# A nanobody against a Eubacteriales helix-turn-helix protein

The target is a helix-turn-helix domain-containing protein from Eubacteriales.

Target sequence: MSAHELVKRIRLSLGLSQMAFAQQMHVSFSTISRWENGHAQPNRLAIITLIDLCQKEQTCLELLPDLQVLSGNKSILS

Starting nanobody, numbered sequentially along the chain: QVQLQESGGGLVAAGGSLRLSCAASGNISDLLIIGWYRQAPGKERELVASISILGRTNYADSVKGRFTISRDNAKNTVYLAMASLKPEDTAVYYCAASDDIRGLIFPGNERYYQYWGQGTQVTVSS

Co-folded model of the target and the binder:
Amino acid sequence: MSAHELVKRIRLSLGLSQMAFAQQMHVSFSTISRWENGHAQPNRLAIITLIDLCQKEQTCLELLPDLQVLSGNKSILS
Amino acid sequence: QVQLQESGGGLVAAGGSLRLSCAASGNISDLLIIGWYRQAPGKERELVASISILGRTNYADSVKGRFTISRDNAKNTVYLAMASLKPEDTAVYYCAASDDIRGLIFPGNERYYQYWGQGTQVTVSS
Repeated sequence: MSAHELVKRIRLSLGLSQMAFAQQMHVSFSTISRWENGHAQPNRLAIITLIDLCQKEQTCLELLPDLQVLSGNKSILS
Repeated sequence: QVQLQESGGGLVAAGGSLRLSCAASGNISDLLIIGWYRQAPGKERELVASISILGRTNYADSVKGRFTISRDNAKNTVYLAMASLKPEDTAVYYCAASDDIRGLIFPGNERYYQYWGQGTQVTVSS
């Protein structure tokens, strides 16, 4: 699953607007927009925050393997 | 190279309290999760509690409401406050840490924890 599809699917599964999602992710609205339209990739901290959010809300748990794949190995995210 | 050093174990009467400490040193900036495992004689090692770099905690059902995990980032130390101790809490307690995202996803799977302390004995007398 592409990064922009994964991020958008997580937001929609959480029932969040882009603005509310940005607040939960501690990023700007424009950052969420750029992630979801494919103009930017979430960094390692953003991926960790997405994992935490899915676990906290006990939703999107089936997407955690895709988030792990997106992060790659820690050496890739230097 | 991460080193973990447990302390605070000992002998305590049932109903008593202990606080375990896990001091982390070395290249700790990449750690994503630190947890406490325990192993009683003749039993498999099990997750007791974990805390992520974002502060999310997880607890084994058997310790919920009695144990509290916390982190002091200034001291690079994770604590396990154990209250209302029971004889079945008797075990060697190990601090473990992971720099692998799979440790965040599966905090109860010990194979994703790369760094382990030597263990500290907790004995709860009846």

All structures and binding changes here are computed predictions, with nothing measured in the lab.

## Hydrophobic side chains across the CDRs

Adding L54I+Y115F to the binder is predicted to make binding much weaker. Binder Leu54, in CDR2, rests on target Ile48, Thr49 and Asp52, while Tyr115 in CDR3 has no lasting contact. The variant yields no reliable complex. Branching nearer the backbone may spoil the fit at 54, but the two substitutions cannot be separated.

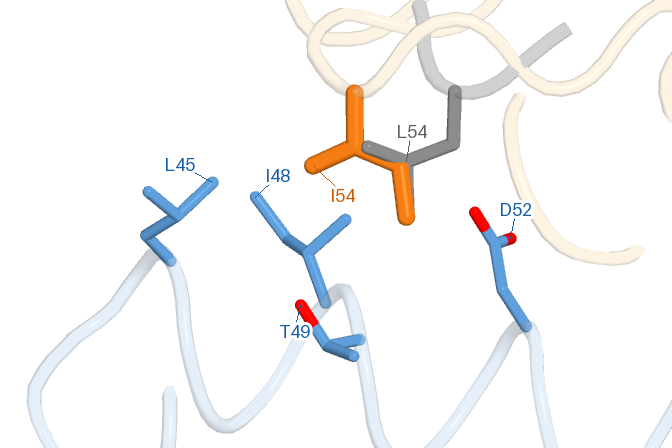
L54I near target Leu45, Ile48, Thr49 and Asp52, with the old side chain gray, the new one orange and target residues blue. Dashes in these pictures mark polar contacts in a single prediction; the description keeps to bonds found in a majority of the models.

For I105V, the prediction is a far looser hold on the target. Binder Ile105, in CDR3, lies against target Ile51, Leu64 and Gln68. Valine is just one carbon shorter, yet no dependable pose emerges, suggesting that this patch needs isoleucine's full reach.

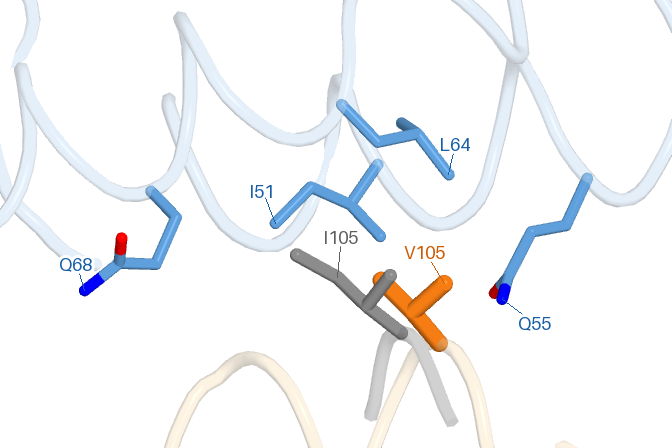
I105V with target Ile51, Gln55, Leu64 and Gln68.

The binder bearing L32R is expected to stick much less well than the working design, still the starting sequence. Binder Leu32, in CDR1, covers target Ile48. Arginine brings a charge to that greasy contact, which may be why the placement becomes uncertain.

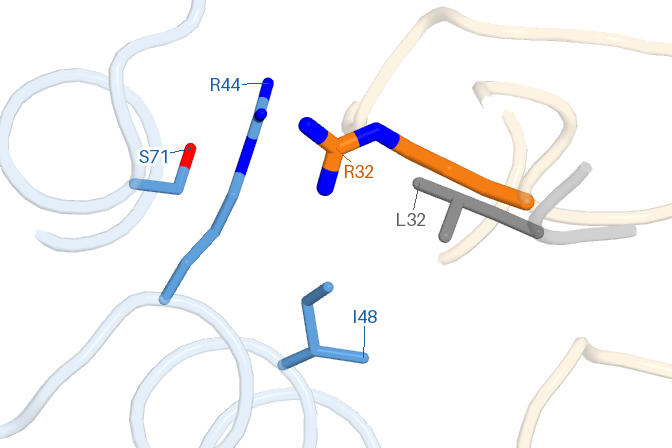
L32R with target Arg44, Ile48 and Ser71.

It would seem that L54R leaves predicted affinity far lower. Leucine's fit against target Ile48, Thr49 and Asp52 gives way to no credible pose. Arginine could in principle pair with the aspartate, but compact nonpolar packing appears to matter more here.

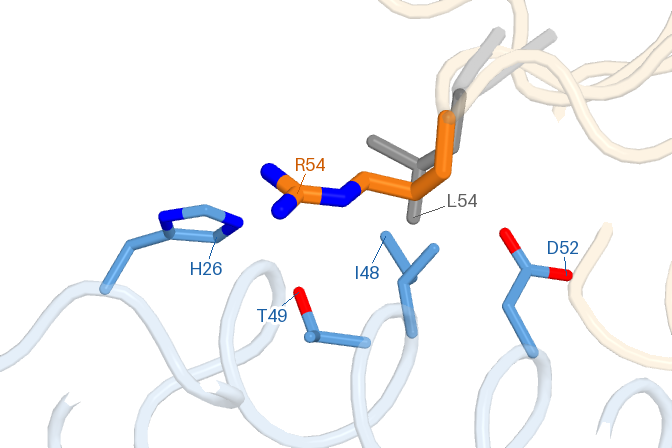
L54R with target His26, Ile48, Thr49 and Asp52.

Adding I105L should weaken modelled binding. Leucine keeps target Leu64 but lets go of Ile51 and Gln68. Elsewhere, binder Ile101 gains target Ile51 and binder Arg102 gains target Ile76, while binder Arg56 stops leaning on target Gln55. Since leucine and isoleucine are isomers, shape seems to count at 105 as well as size.

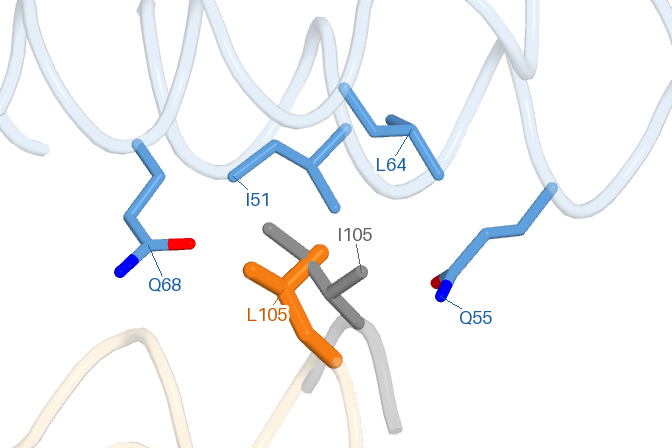
I105L with target Ile51, Gln55, Leu64 and Gln68.

## Around the CDR2 and CDR3 loops

With E110P, the binder is computed to hold the target about as tightly as the working design does. Neither glutamate nor proline at this CDR3 position makes sustained contact, which probably explains the tolerance. Glu110 stays.

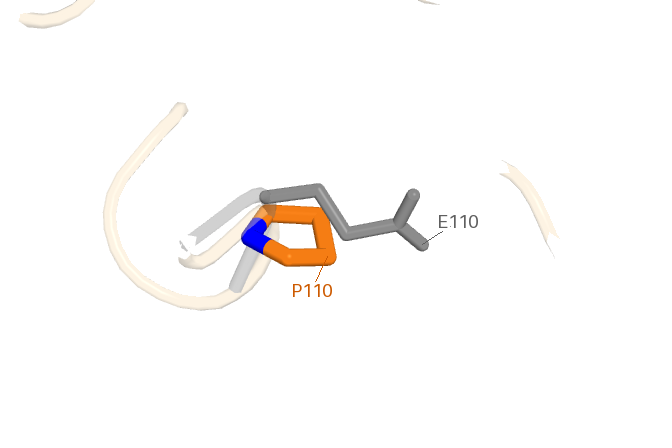
E110P, with no target residue close enough to draw.

The binder bearing L54Y+L104I is predicted to stick far worse than the working design. Beforehand, binder Leu54 sits on target Ile48, Thr49 and Asp52, and Leu104 in CDR3 touches target Ile48 while its backbone hydrogen-bonds to target Gln55. Afterwards no trustworthy pose is found. Tyrosine may be too bulky for 54, though this trial does not isolate it.

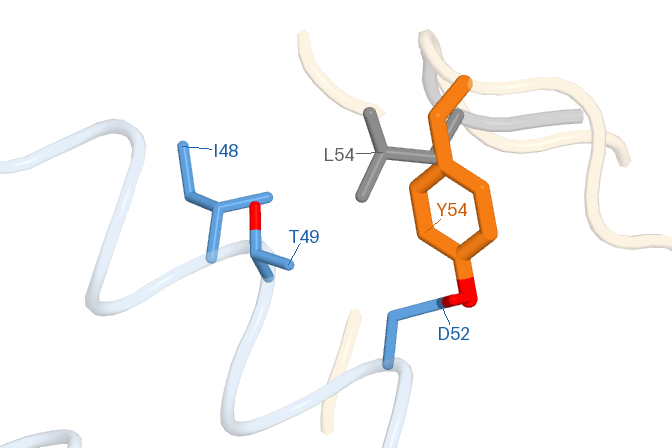
L54Y, with the variant laid onto the earlier design's pose, beside target Ile48, Thr49 and Asp52.

I101L appears to leave predicted affinity where it was. Both side chains at this CDR3 position rest against target Gln68, so it seems less particular about branching than 105. The working design keeps Ile101.

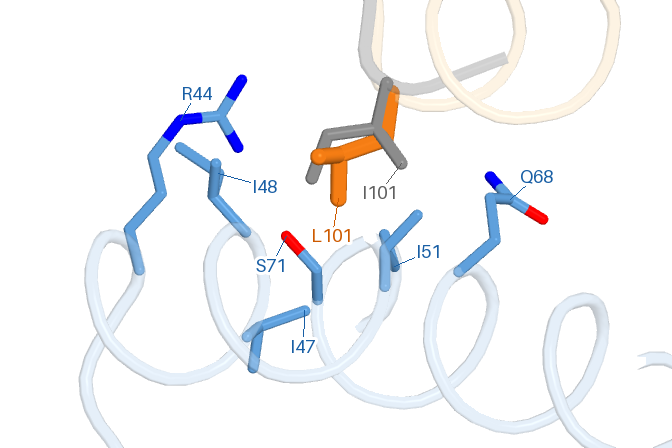
I101L with target Arg44, Ile47, Ile48, Ile51, Gln68 and Ser71.

Adding S52P is expected to weaken binding sharply. Binder Ser52, in CDR2, only grazes target Asp52, yet proline leaves the complex without a convincing pose. So light a contact hardly explains this. Proline lacks a backbone NH and restricts the chain, and may distort the loop carrying binder Leu54 and Arg56.

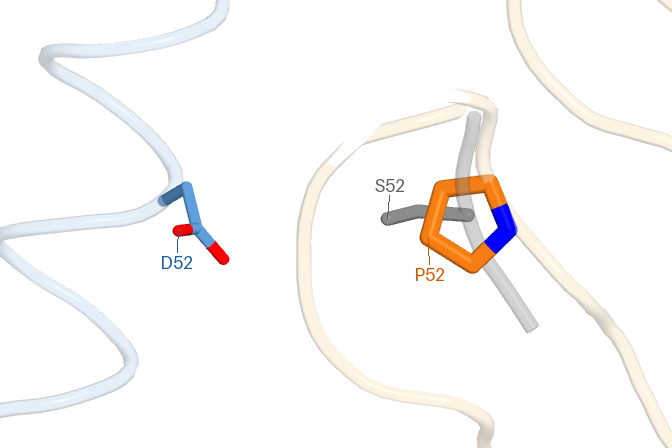
S52P with target Asp52.

For R56E, modelled binding is much looser. Binder Arg56, in CDR2, forms a salt bridge with target Asp52, hydrogen-bonds to its backbone, and lies along target Gln55 and Lys56. With glutamate there is no reliable placement, plausibly because a negative charge now faces the aspartate.

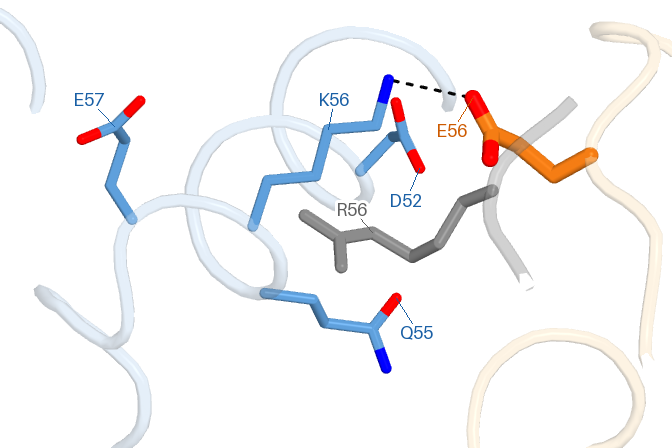
R56E with target Asp52, Gln55, Lys56 and Glu57.

## CDR1 and CDR2 along the target's Arg44 to Lys56 helix

The binder bearing L32F is predicted to stick less well than the working design. Phenylalanine still touches target Ile48, but the pose shifts. Binder Ile101 and Leu104 gain target Ile51, and the backbone of binder Ile105 bonds to target Gln55, while binder Asp99 loses its backbone hydrogen bond to target Arg44. The ring may be too large to cover Ile48 without displacing the binder.

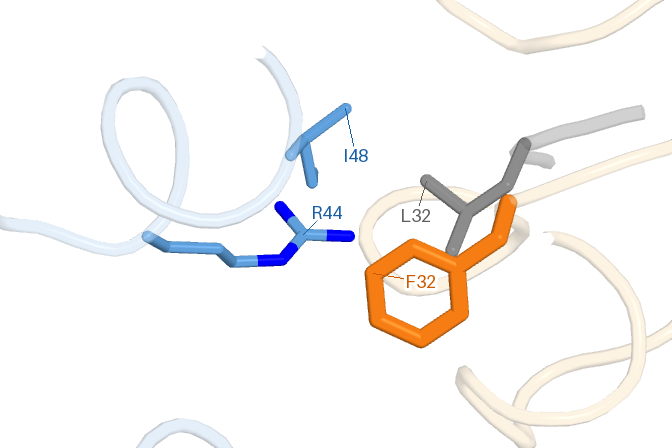
L32F with target Arg44 and Ile48.

It would seem that S52M raises predicted affinity. Where serine merely brushes target Asp52, methionine settles against it. Target Gln55 also gains hydrogen bonds from binder Arg56 and the backbone of binder Ile105. A longer, flexible side chain probably fills spare room without constraining the loop as proline would. S52M enters the working design.

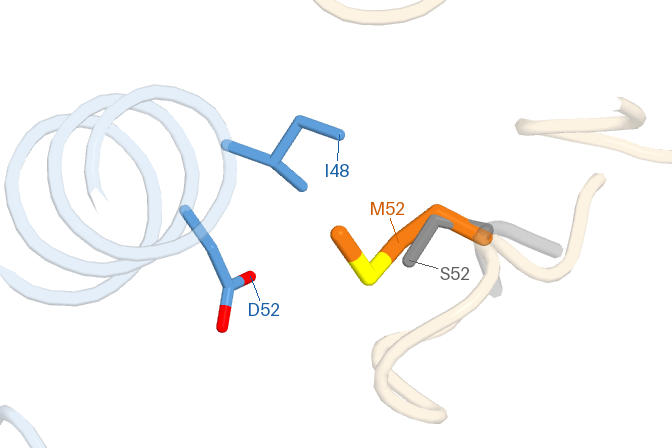
S52M with target Ile48 and Asp52.

Adding R56T+R102V should tighten modelled binding further. At binder position 56, the salt bridge to target Asp52 and the hydrogen bond to target Gln55 go, but threonine hydrogen-bonds to Asp52 and keeps the packing against Gln55 and Lys56. In CDR3, Arg102 lay on target Gln68, whereas valine meets the nonpolar target Ile76. Binder Met52 moves from target Asp52 to Gln55, and binder Ile101 gains target Ile48. Neither substitution can be credited alone, though the salt bridge appears dispensable in this combination. Both are carried forward.

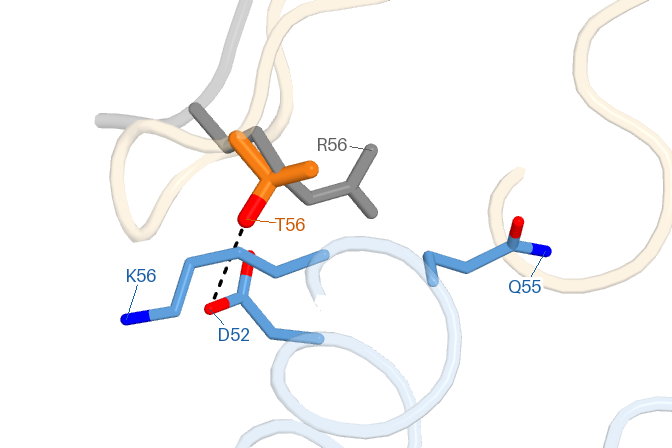
R56T with target Asp52, Gln55 and Lys56.

## The CDR2 turn and the middle of CDR3

With G55Q+L104I, computed binding matches that of the working design. Glutamine at binder position 55 only skims target Asp52, as glycine does. Binder Ile104 keeps the contact with target Ile48 and the backbone bond to target Gln55, and adds target Ile51, while binder Met52 regains target Asp52. Neither substitution is kept. Isoleucine's apparent tolerance at 104 points towards tyrosine as the trouble in L54Y+L104I, although the background differs.

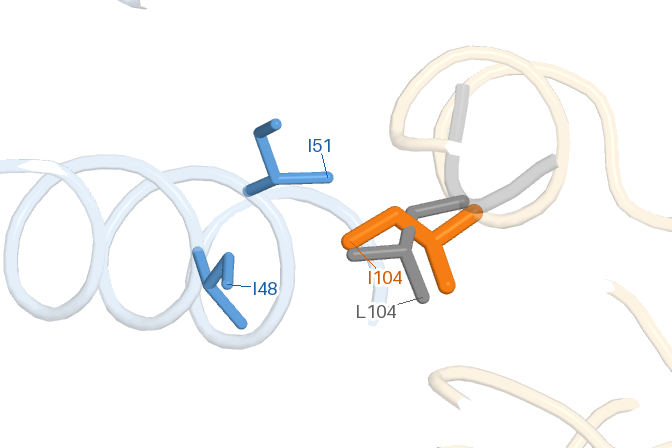
L104I with target Ile48 and Ile51.

The binder bearing F106Y is expected to stick better than the working design. Phe106, in CDR3, has no persistent contact, and tyrosine only just reaches target Pro65. The contacts do not explain the gain, though a hydroxyl may suit a partly exposed position. F106Y joins the working design.

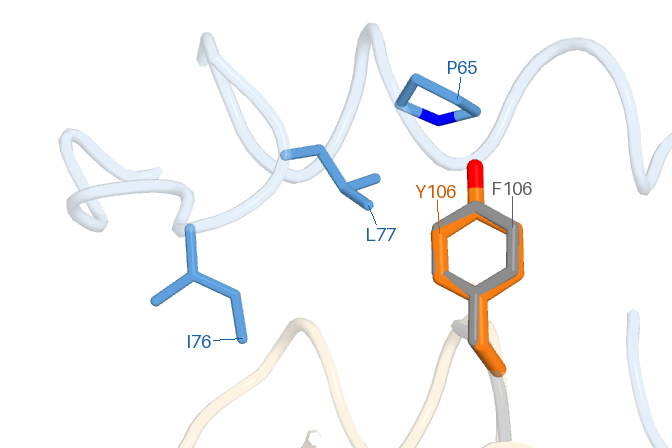
F106Y with target Pro65, Ile76 and Leu77.

T56Y appears to leave predicted affinity far lower. Tyrosine keeps only target Lys56, losing threonine's hydrogen bond to target Asp52 and its contact with target Gln55. Arginine is also large and serves here, so the likely problem is a rigid ring that cannot bring its hydroxyl to the aspartate.

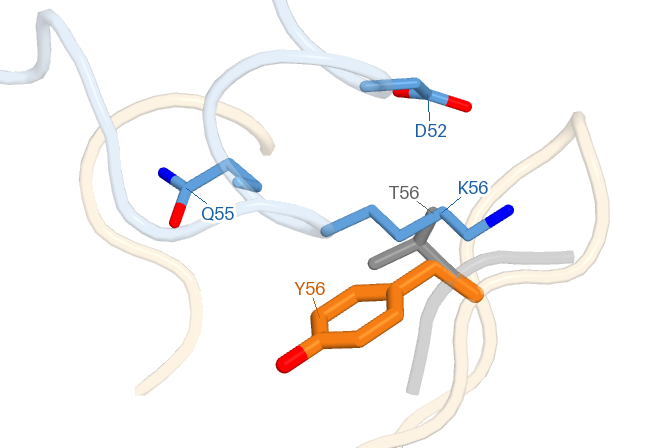
T56Y with target Asp52, Gln55 and Lys56.

Adding G55I+Y106F is predicted to make binding much weaker. Binder Ile55 loses glycine's faint touch on target Asp52, and the restored Phe106 trades target Pro65 for Leu77. Undoing F106Y presumably costs something. Isoleucine, branched at its beta carbon, may also strain a turn that accommodates glycine and glutamine, but the shares are unknown.

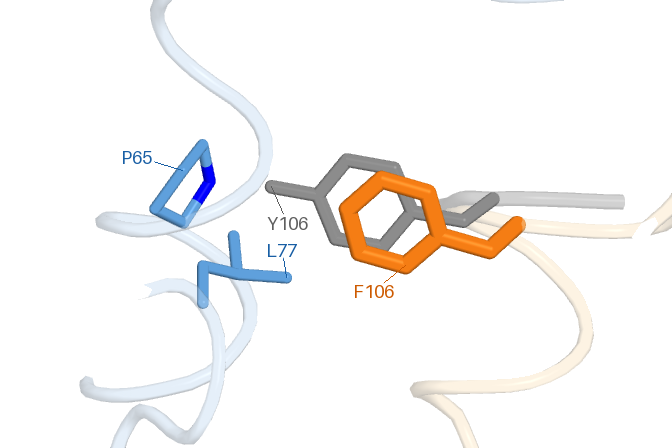
Y106F with target Pro65 and Leu77.

For G55T+I101Y, the model predicts a far looser hold. Binder Thr55 stays in marginal contact with target Asp52. Binder Ile101 by now touches target Arg44, Ile48 and Gln68, and tyrosine extends this to Ile47, Ile51, Ser71 and Asn73, while binder Pro107 loses target Gln55. Broader contact need not mean a better fit. The ring may crowd the interface, or threonine, also beta-branched, may disturb the turn.

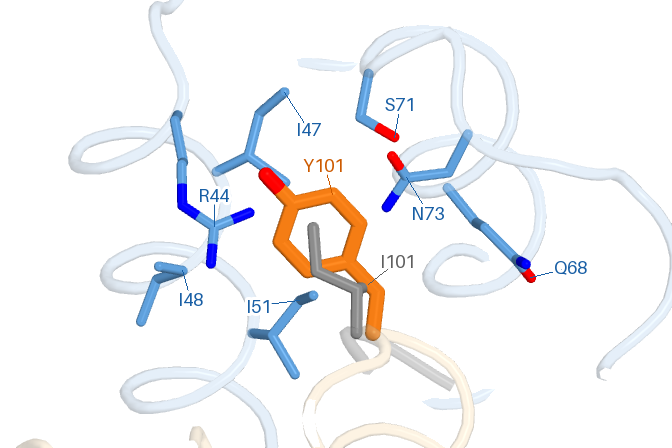
I101Y with target Arg44, Ile47, Ile48, Ile51, Gln68, Ser71 and Asn73.

## The outer edge of CDR1

The binder bearing S29N is expected to stick about as well as the working design. Neither serine nor asparagine engages the target in a lasting way, so this small polar swap probably has little to act on. Ser29 stays.

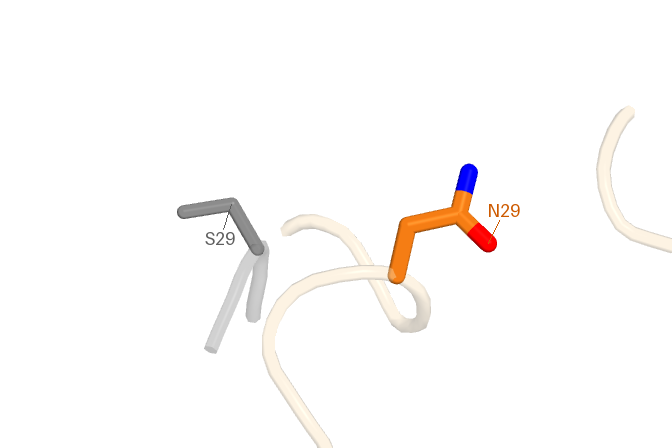
S29N, with the old binder laid onto the new pose and no target residue close enough to draw.

## What this target wants

The best design overall carries S52M+R56T+R102V+F106Y. Its interface is modelled with confidence, and its predicted binding is far better than that of the starting nanobody.

Final sequence: QVQLQESGGGLVAAGGSLRLSCAASGNISDLLIIGWYRQAPGKERELVASIMILGTTNYADSVKGRFTISRDNAKNTVYLAMASLKPEDTAVYYCAASDDIVGLIYPGNERYYQYWGQGTQVTVSS

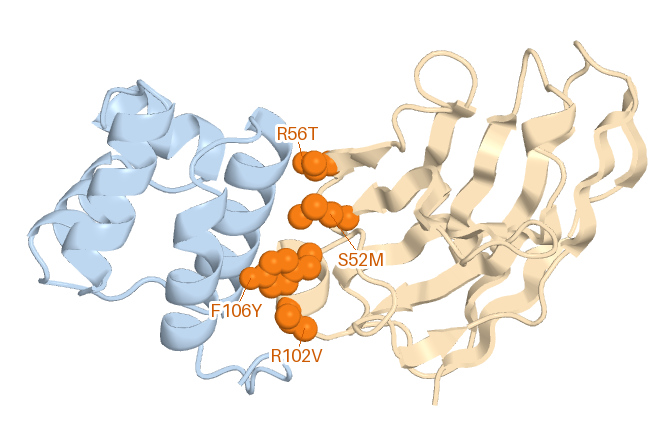
The whole final complex, with the target pale blue, the binder pale orange and side chains that differ from the start as orange spheres.

The predictions favor closely fitted aliphatic side chains over the target's Ile48, Ile51 and Leu64. Binder Leu32 and Leu54 cover target Ile48, and binder Ile105 spans target Ile51, Leu64 and Gln68. Binder positions 101 and 104 also carry this surface and appear to accept either leucine or isoleucine.

Around target Asp52, Gln55 and Lys56, they favor methionine at binder position 52 and a side chain at 56 that can hydrogen-bond to the aspartate. Threonine does so in the final design, introduced together with Val102, which ends up against target Gln68. The backbones of binder Leu104 and Ile105 bond to target Gln55, and binder Pro107 rests against it. At the rim, binder Asp100 bonds to target Asn73, binder Tyr112 lies on target Ile76, and tyrosine is preferred to phenylalanine at binder position 106.

On the binder, the predictions argue against arginine or phenylalanine at 32, proline at 52, arginine at 54, glutamate or tyrosine at 56, and valine or leucine at 105. Isoleucine or tyrosine at 54, beta-branched residues at 55 and tyrosine at 101 are also suspect, though each appears only alongside another substitution.